Mutations in a nanobody designed against a bacterial carrier domain-containing protein

The target was a bacterial carrier domain-containing protein, with the sequence: MNREEVLKQLQSIFRDILKKDNVCIDESSTSKDVDGWDSLTHMQIIAQIEKHFGVRFNFREVIKFKNVGDLCSALLTKME

The starting nanobody, numbered sequentially rather than by an antibody scheme, was: EVQLVESGGGLVQPGGSLRLSCAASGVTGDILIMGWFRQAPGKGREFVATHWIPFGEARTNYADSVKGRFTISRDNAGNSVYLQMNSLRAEDTAVYYCLFRIPVDDTSYDGRNYWGQGTQVTVSS

Predicted complex (target, then binder):
Amino acid sequence: MNREEVLKQLQSIFRDILKKDNVCIDESSTSKDVDGWDSLTHMQIIAQIEKHFGVRFNFREVIKFKNVGDLCSALLTKME
Amino acid sequence: EVQLVESGGGLVQPGGSLRLSCAASGVTGDILIMGWFRQAPGKGREFVATHWIPFGEARTNYADSVKGRFTISRDNAGNSVYLQMNSLRAEDTAVYYCLFRIPVDDTSYDGRNYWGQGTQVTVSS
């Protein structure tokens, strides 16, 4: 799975959890850029990503991410 | 054990200000979310404000009804969270609860919510 494929699947997860079909994400996206991404939906989004990709995150690694691009890189590493 | 102690509630006239404090003890690790919720008589508990760290940079979120009037902040050196409430209105009358969400362990993103006992805020002339 390449980075573009991961981004598309992440976008689907975001749209589903936020209940917004018009959400677009790219590698530079943060919670400031995405309407509806708040403290409550963040927990749901991380949980759904773990379930969808079959991976686990801990808190310390997630808080080191700067944007969705760092999330993509972490997913690609965990799926190797 | 984790214990949260709220303070700063009271009776205030409309247009006045109060500052709520919440101090945590027994916290041995990171805190995912610090926040404030409130419950008016006969209503459910509603969100007021949170401080949290999505990706690397701390963020705050506010309910629309309090934006521009309330400010959440945290103690950089400790496990305390504050709510500065300005331009208070009668509809702000409620019991205010602080919330800390703390990881259950260091290997997961899962967390447990801890609540204070609440502090009464009454806005009345």

All structures and binding outcomes described here were computed, and none was measured.

The first design put glutamine in place of the binder's Phe55, a CDR2 residue that lay against target Trp37, His42, Val62, Leu71 and the stretch from Phe65 to Val68. With this mutation, predicted binding went down. No reliable bound structure emerged, probably because a polar amide could not replace an aromatic ring in this largely hydrophobic site. The starting sequence remained the working design.

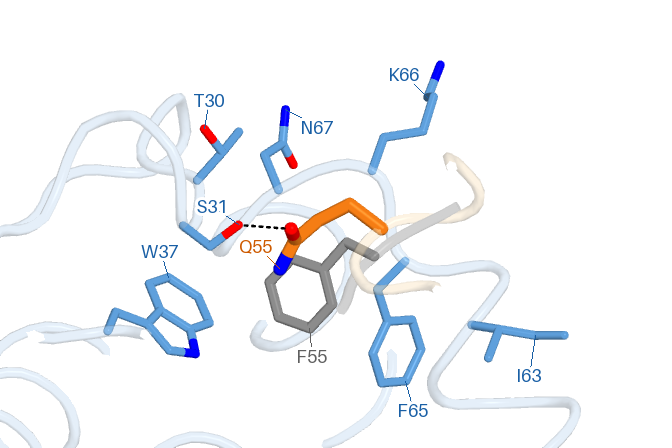
Glutamine in place of Phe55 near target Trp37, Phe65, Lys66 and Asn67, with the old side chain gray, the new one orange and target residues blue. Dashes in these pictures mark polar contacts in a single prediction; the description keeps to bonds found in a majority of the models.

In CDR1, arginine was tried in place of Asp30, which touched target Phe59 and formed a salt bridge with target Arg60. The binder ended up with weaker predicted binding. Arg30 reached target Phe59 and Ile63, while the binder's Asp106 took over the salt bridge. The result suggested that an acid suited this position beside Arg60 better than another positive charge.

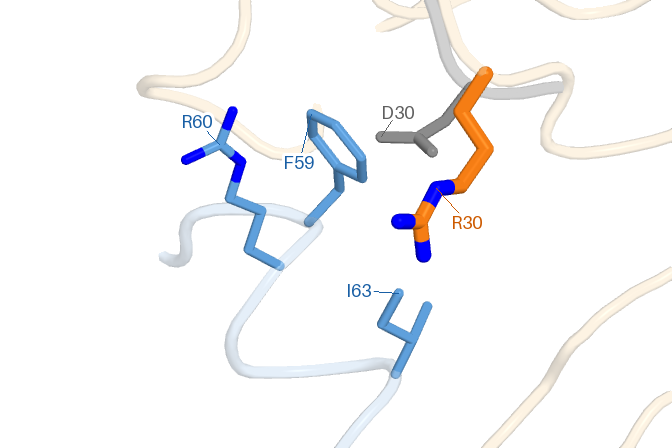
Arginine in place of Asp30, with target Phe59, Arg60 and Ile63.

Tyrosine was placed in CDR2 in place of Arg59, which touched target Ser31 and Lys32 and hydrogen-bonded to both the side chain and backbone of Ser31. This was expected to weaken the complex. The ring kept contact with both residues but lost the hydrogen bonds, which likely depended on arginine's reach and multiple donors.

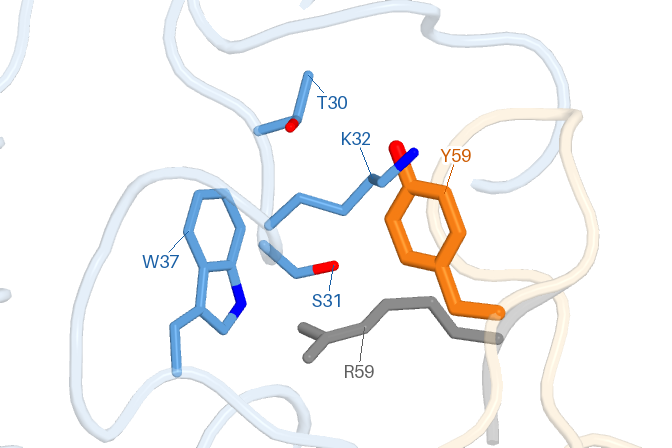
Tyrosine in place of Arg59, with target Ser31 and Lys32.

The next design carried arginine in place of CDR3 Ser108, which only grazed target Arg56 through Phe59. Modelled binding fell. Arg108 gained a backbone hydrogen bond with target Phe59 but brought its charge close to target Arg56, a probable source of repulsion. Other contacts shifted too, and the binder lost its Asp30 salt bridge and the contact of its Ile33 with target Met43.

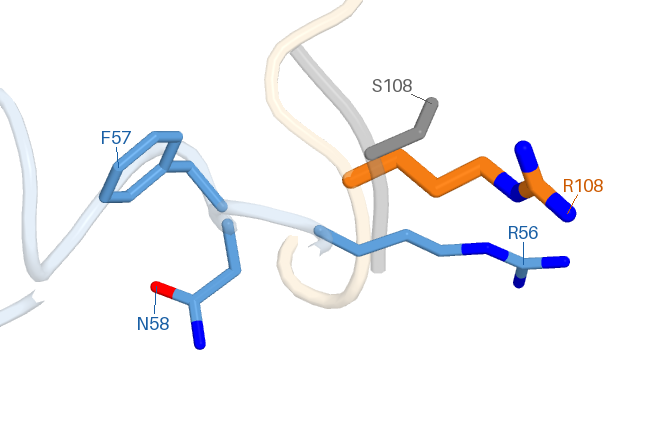
Arginine in place of Ser108, with target Arg56, Phe57 and Asn58.

One design combined glycine in place of Ile33 (CDR1), isoleucine in place of Thr50 (CDR2) and glutamine in place of Ser108. Ile33 had rested against target Met43, Thr50 had hydrogen-bonded to target Ser39, and Ser108 had made only light contact. This binder came out far worse in the prediction, with no dependable placement on the target. Lost hydrophobic contact or hydrogen bonding may have contributed, but the mutations could not be separated.

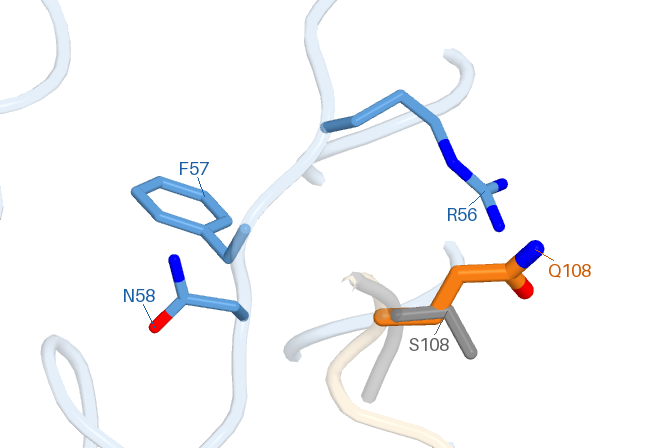
Glutamine in place of Ser108, with target Arg56, Phe57 and Asn58.

Serine was then tried in place of CDR2 Gly56, whose backbone hydrogen-bonded to that of target Ile63. The mutation was expected to strengthen the complex, and this became the working design. Ser56 kept that bond and added hydrogen bonds to the backbone of target Phe65. The binder's Trp52 also reached target Trp37, while its Phe55 left target His42. The added bonds, or a less flexible loop, may have explained the gain.

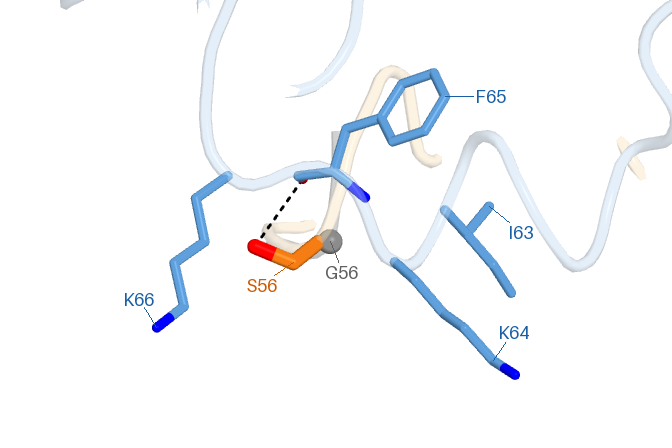
Serine in place of Gly56, with target Ile63 through Lys66.

The following design had valine in place of CDR2 Pro54, glycine in place of Ser56 and isoleucine in place of CDR3 Arg101. Pro54 had touched target Ser31, Ser56 had bonded to target Ile63 and Phe65, and Arg101 had brushed target Met43. Predicted binding dropped sharply. Val54 added contacts with target Trp37 and His42, and Ile101 settled against Met43, but the bonds to Phe65 disappeared and the binder's Phe55 lost target Val62. Together the mutations may have loosened CDR2.

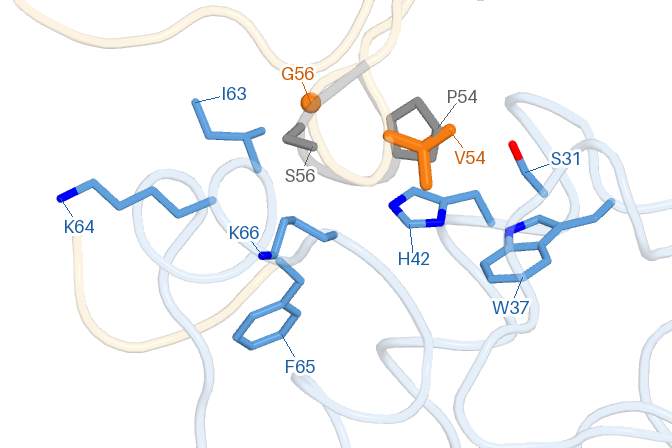
Valine in place of Pro54 and glycine in place of Ser56, with target Ser31, Trp37, His42, Ile63 and Phe65.

Proline was tried in place of CDR3 Asp106, which lay at the fringe of target Asn58 and Arg60. The binder was predicted to bind about as well as before, and the mutation was not kept. Pro106 only skimmed Asn58, so the acidic side chain apparently contributed little here.

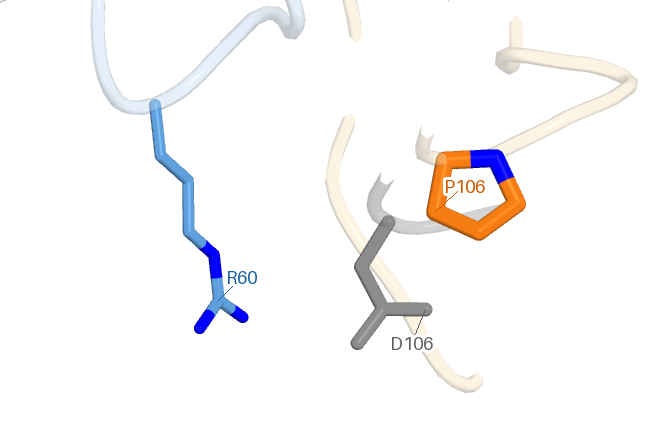
Proline in place of Asp106, with target Arg60.

Also in CDR3, serine went in place of Pro103, by then in only slight contact with target Phe59. This was expected to strengthen the complex and was carried into the working design. Ser103 made no lasting target contact, but the backbone of the binder's Asp106 gained a hydrogen bond to target Asn58. The benefit was probably indirect, with removal of the proline letting the loop settle differently.

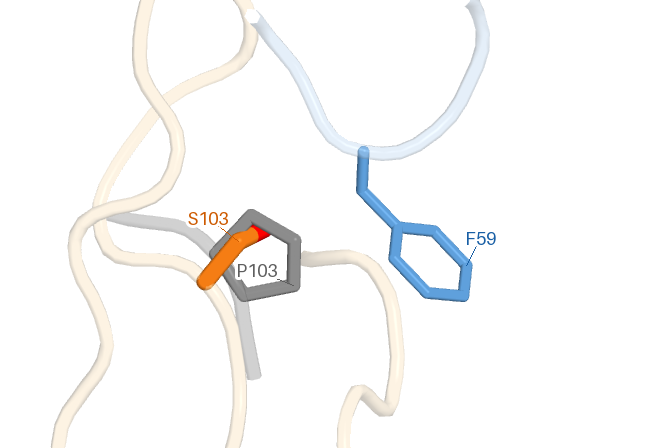
Serine in place of Pro103, with target Phe59.

Another design combined histidine in place of Ile33, alanine in place of Thr50 and histidine in place of Pro54. Ile33 had touched target Ser39 and Met43, Thr50 had hydrogen-bonded to Ser39, and Pro54 had touched target Ser31 and bonded through its backbone to target His42. Computed binding went down steeply. His33 and Ala50 scarcely reached Ser39. His54 met target Thr30, Ser31 and Trp37 but lost the His42 bond, and the binder's Phe55 lost target Lys66 and Val68. CDR2 may have been displaced, though no single mutation could be blamed.

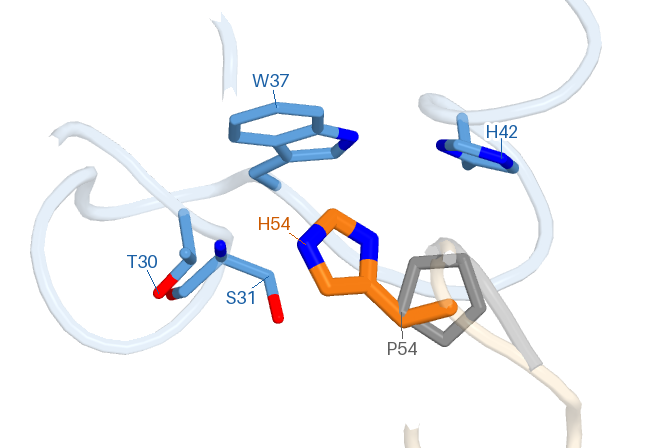
Histidine in place of Pro54, with target Thr30, Ser31, Trp37 and His42.

Next came glutamine in place of CDR1 Leu32, isoleucine in place of Thr50 and alanine in place of CDR3 Gly111. Leu32 had leaned on target Phe59, Thr50 had bonded to target Ser39, and Gly111 had no stable target contact. The binder ended up with better predicted binding, and all three mutations entered the working design. Gln32 still touched Phe59, Ile50 gave up the hydrogen bond, and Ala111 stayed clear of the target. The binder's Arg101 gained contact with target Met43 as its Tyr109 lost it. These contacts did not explain the improvement, but the Ser39 bond was evidently dispensable in this combination.

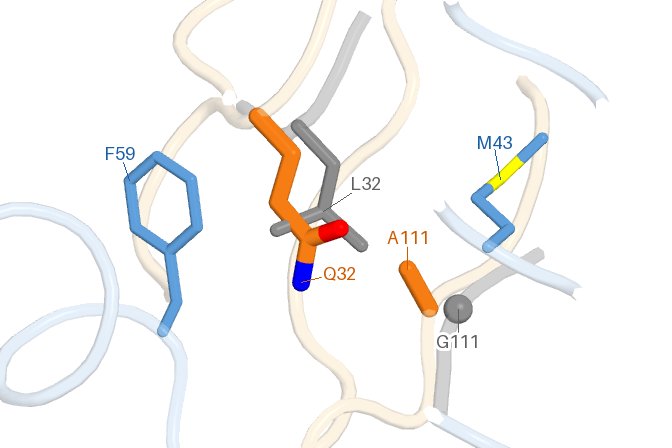
Glutamine in place of Leu32 and alanine in place of Gly111, with target Met43 and Phe59.

Proline was then tried in place of Gln32, which lay against target Phe59. This was expected to weaken the complex greatly. Pro32 kept the contact, and target Met43 merely passed from the binder's Arg101 back to its Tyr109. The contacts offered little explanation, although proline may have strained the CDR1 backbone.

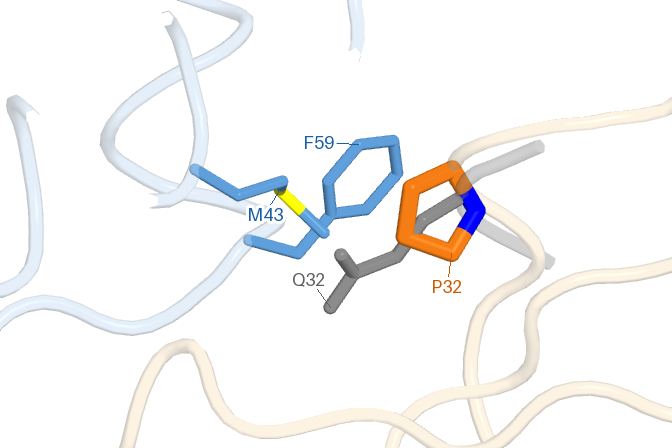
Proline in place of Gln32, with target Met43 and Phe59.

A further design carried valine in place of Phe55, histidine in place of CDR3 Thr107 and leucine in place of Ser108. Phe55 had filled the site lined by target Trp37, Val62 and Phe65 through Val68, whereas the other two residues only brushed the target around Phe57 and Asn58. Predicted binding fell a long way, and the bound structure was uncertain. Valine was plausibly too small for the site, although the CDR3 mutations may have contributed.

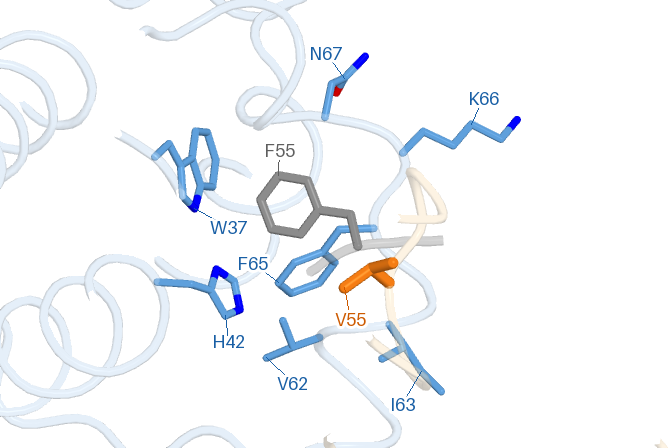
Valine in place of Phe55, laid onto the earlier design's pose, with target Trp37, Val62 and Phe65.

Aspartate in place of Ser56 was combined with histidine in place of Ser108 and valine in place of CDR3 Tyr109. Ser56 had bonded to target Ile63 and Phe65, and Ser108 was peripheral. Tyr109 had touched target His42, Ile46, Asn58, Phe59 and Val62, hydrogen-bonding to His42 and, backbone to backbone, to target Phe57. The binder fared far worse in the prediction and could not be placed reliably. Loss of the tyrosine was a plausible cause, but this design did not isolate it.

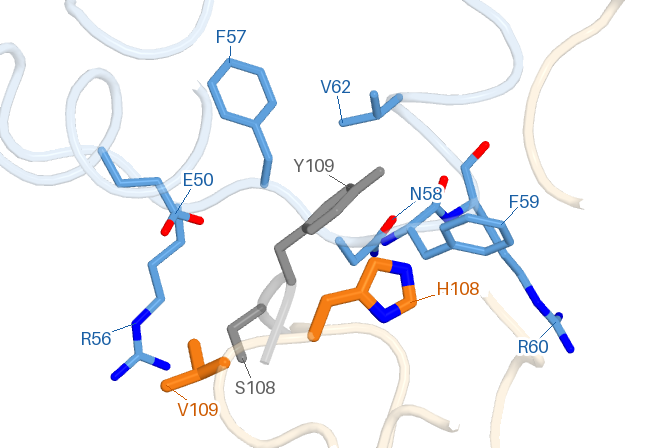
Valine in place of Tyr109 and histidine in place of Ser108, laid onto the earlier design's pose, with target Phe57, Asn58, Phe59 and Val62.

Asparagine alone was tried in place of Tyr109, whose ring sat among target His42, Ile46, Phe59 and Val62. This was expected to weaken the complex severely, and no convincing bound structure was obtained. Asparagine, like valine, probably lacked the size to cover this hydrophobic surface and the reach to hydrogen-bond to His42.

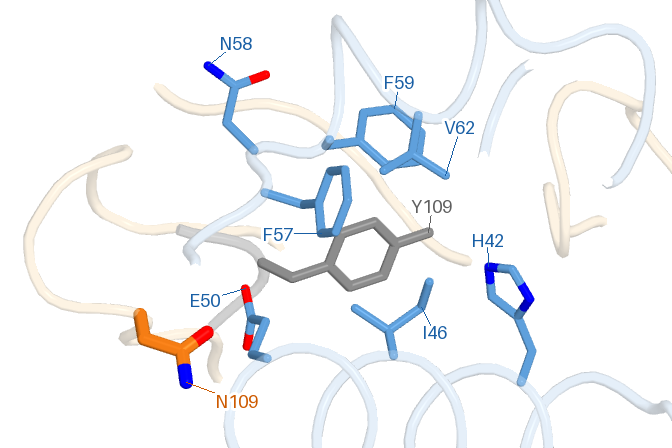
Asparagine in place of Tyr109, laid onto the earlier design's pose, with target His42, Ile46, Phe59 and Val62.

The next design had leucine in place of Pro54, valine in place of Arg101 and glycine in place of Ser103. Pro54 had touched target Ser31 and His42, with a backbone bond to the latter, Arg101 had lain against target Met43, and Ser103 had grazed target Phe59. Modelled binding declined greatly. The binder's position on the target was unresolved, so no new contacts could be assigned, though both loops may have lost their shape.

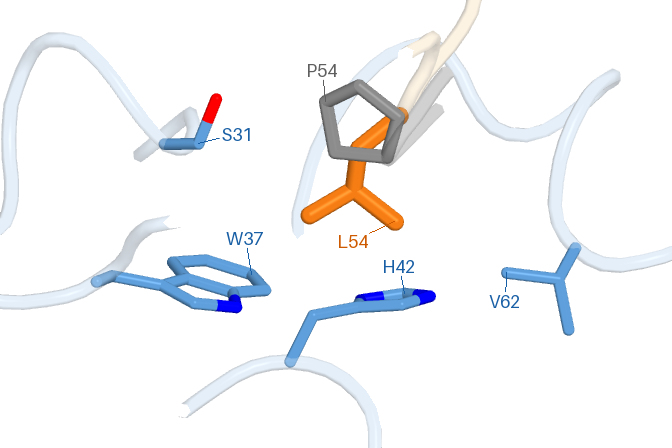
Leucine in place of Pro54, with target Ser31, Trp37, His42 and Val62.

Leucine in place of Asp30 was tried with glycine in place of Pro54 and aspartate in place of Ser103. Asp30 had held the salt bridge to target Arg60, Pro54 had met target Ser31 and His42, and Ser103 had lain near target Phe59. The binder ended up with much poorer predicted binding and no trustworthy bound structure. Removing the charge pair and making CDR2 more flexible could each have contributed.

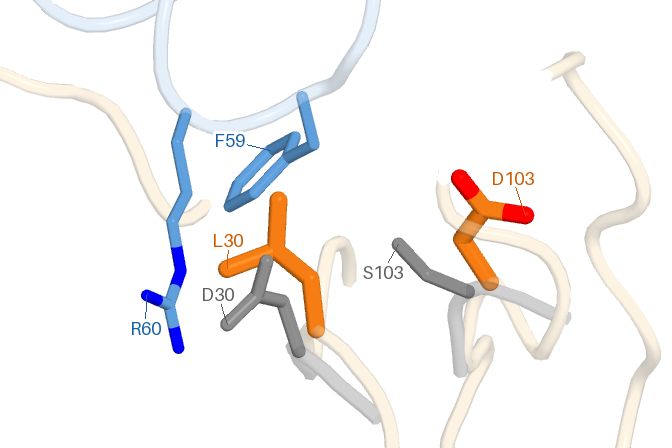
Leucine in place of Asp30 and aspartate in place of Ser103, laid onto the earlier design's pose, with target Phe59 and Arg60.

Valine was tried in place of Ser56, which hydrogen-bonded to the backbone of target Ile63 and Phe65. The mutation was expected to leave the complex essentially unchanged and was not adopted. Val56 kept the backbone-to-backbone bonds and rested against target Phe65 and Lys66, so nonpolar contact appeared able to substitute for the serine hydroxyl.

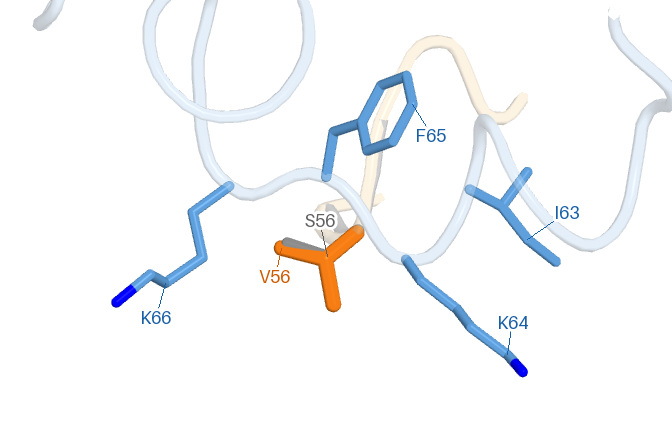
Valine in place of Ser56, with target Ile63 through Lys66.

Glycine was tried by itself in place of Ser56, the residue bonded to target Ile63 and Phe65. Predicted binding went down. The backbone-to-backbone bonds survived and the binder's Phe55 gained target His42 and Leu71, but the side-chain bond to Phe65 was lost, as was the bond from the binder's Pro54 to His42. Since serine and valine performed alike, a small side chain probably helped by touching the target and steadying the loop.

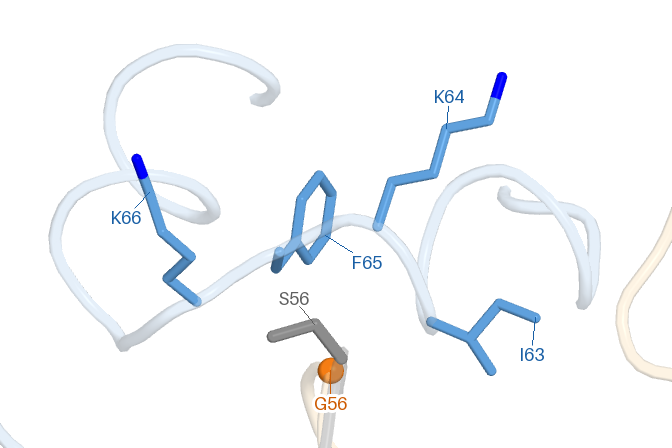
Glycine in place of Ser56, with target Ile63 through Lys66.

The best design overall carried glutamine in place of Leu32, isoleucine in place of Thr50, serine in place of Gly56, serine in place of Pro103 and alanine in place of Gly111. It was predicted to bind far better than the starting nanobody, with a confidently modelled interface.

Its sequence was: EVQLVESGGGLVQPGGSLRLSCAASGVTGDIQIMGWFRQAPGKGREFVAIHWIPFSEARTNYADSVKGRFTISRDNAGNSVYLQMNSLRAEDTAVYYCLFRISVDDTSYDARNYWGQGTQVTVSS

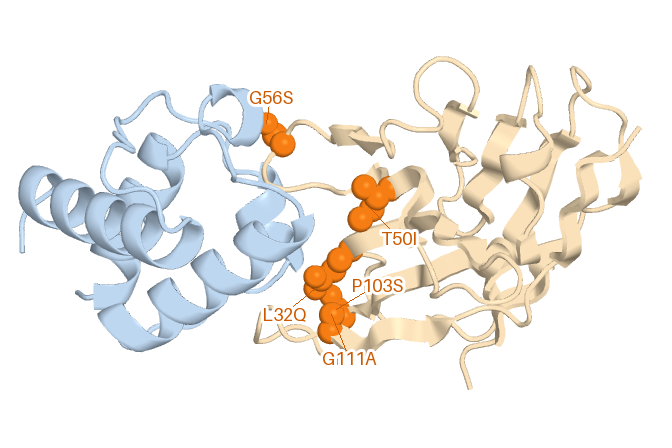
The final complex, with the target pale blue, the binder pale orange and side chains that differ from the start shown as orange spheres.

Overall, the predictions favored two large aromatic anchors on the binder: Phe55 among target Trp37, Val62 and Phe65 through Val68, and Tyr109 against target His42, Ile46, Phe59 and Val62. They also favored an acid at binder position 30 facing target Arg60, arginine at 59 bonding to target Ser31, serine or valine at 56 beside target Phe65, and serine over proline at 103. Binder Pro54 appeared worth keeping, although it was replaced only alongside other mutations. Binder Trp52, Ile53 and Glu57, the last paired with target Lys32, also supported the interface but were never varied. The predictions disfavored smaller or polar replacements for either anchor, glycine at binder position 56, proline at 32, and arginine at 30 or 108, where it lay near the target's own arginines.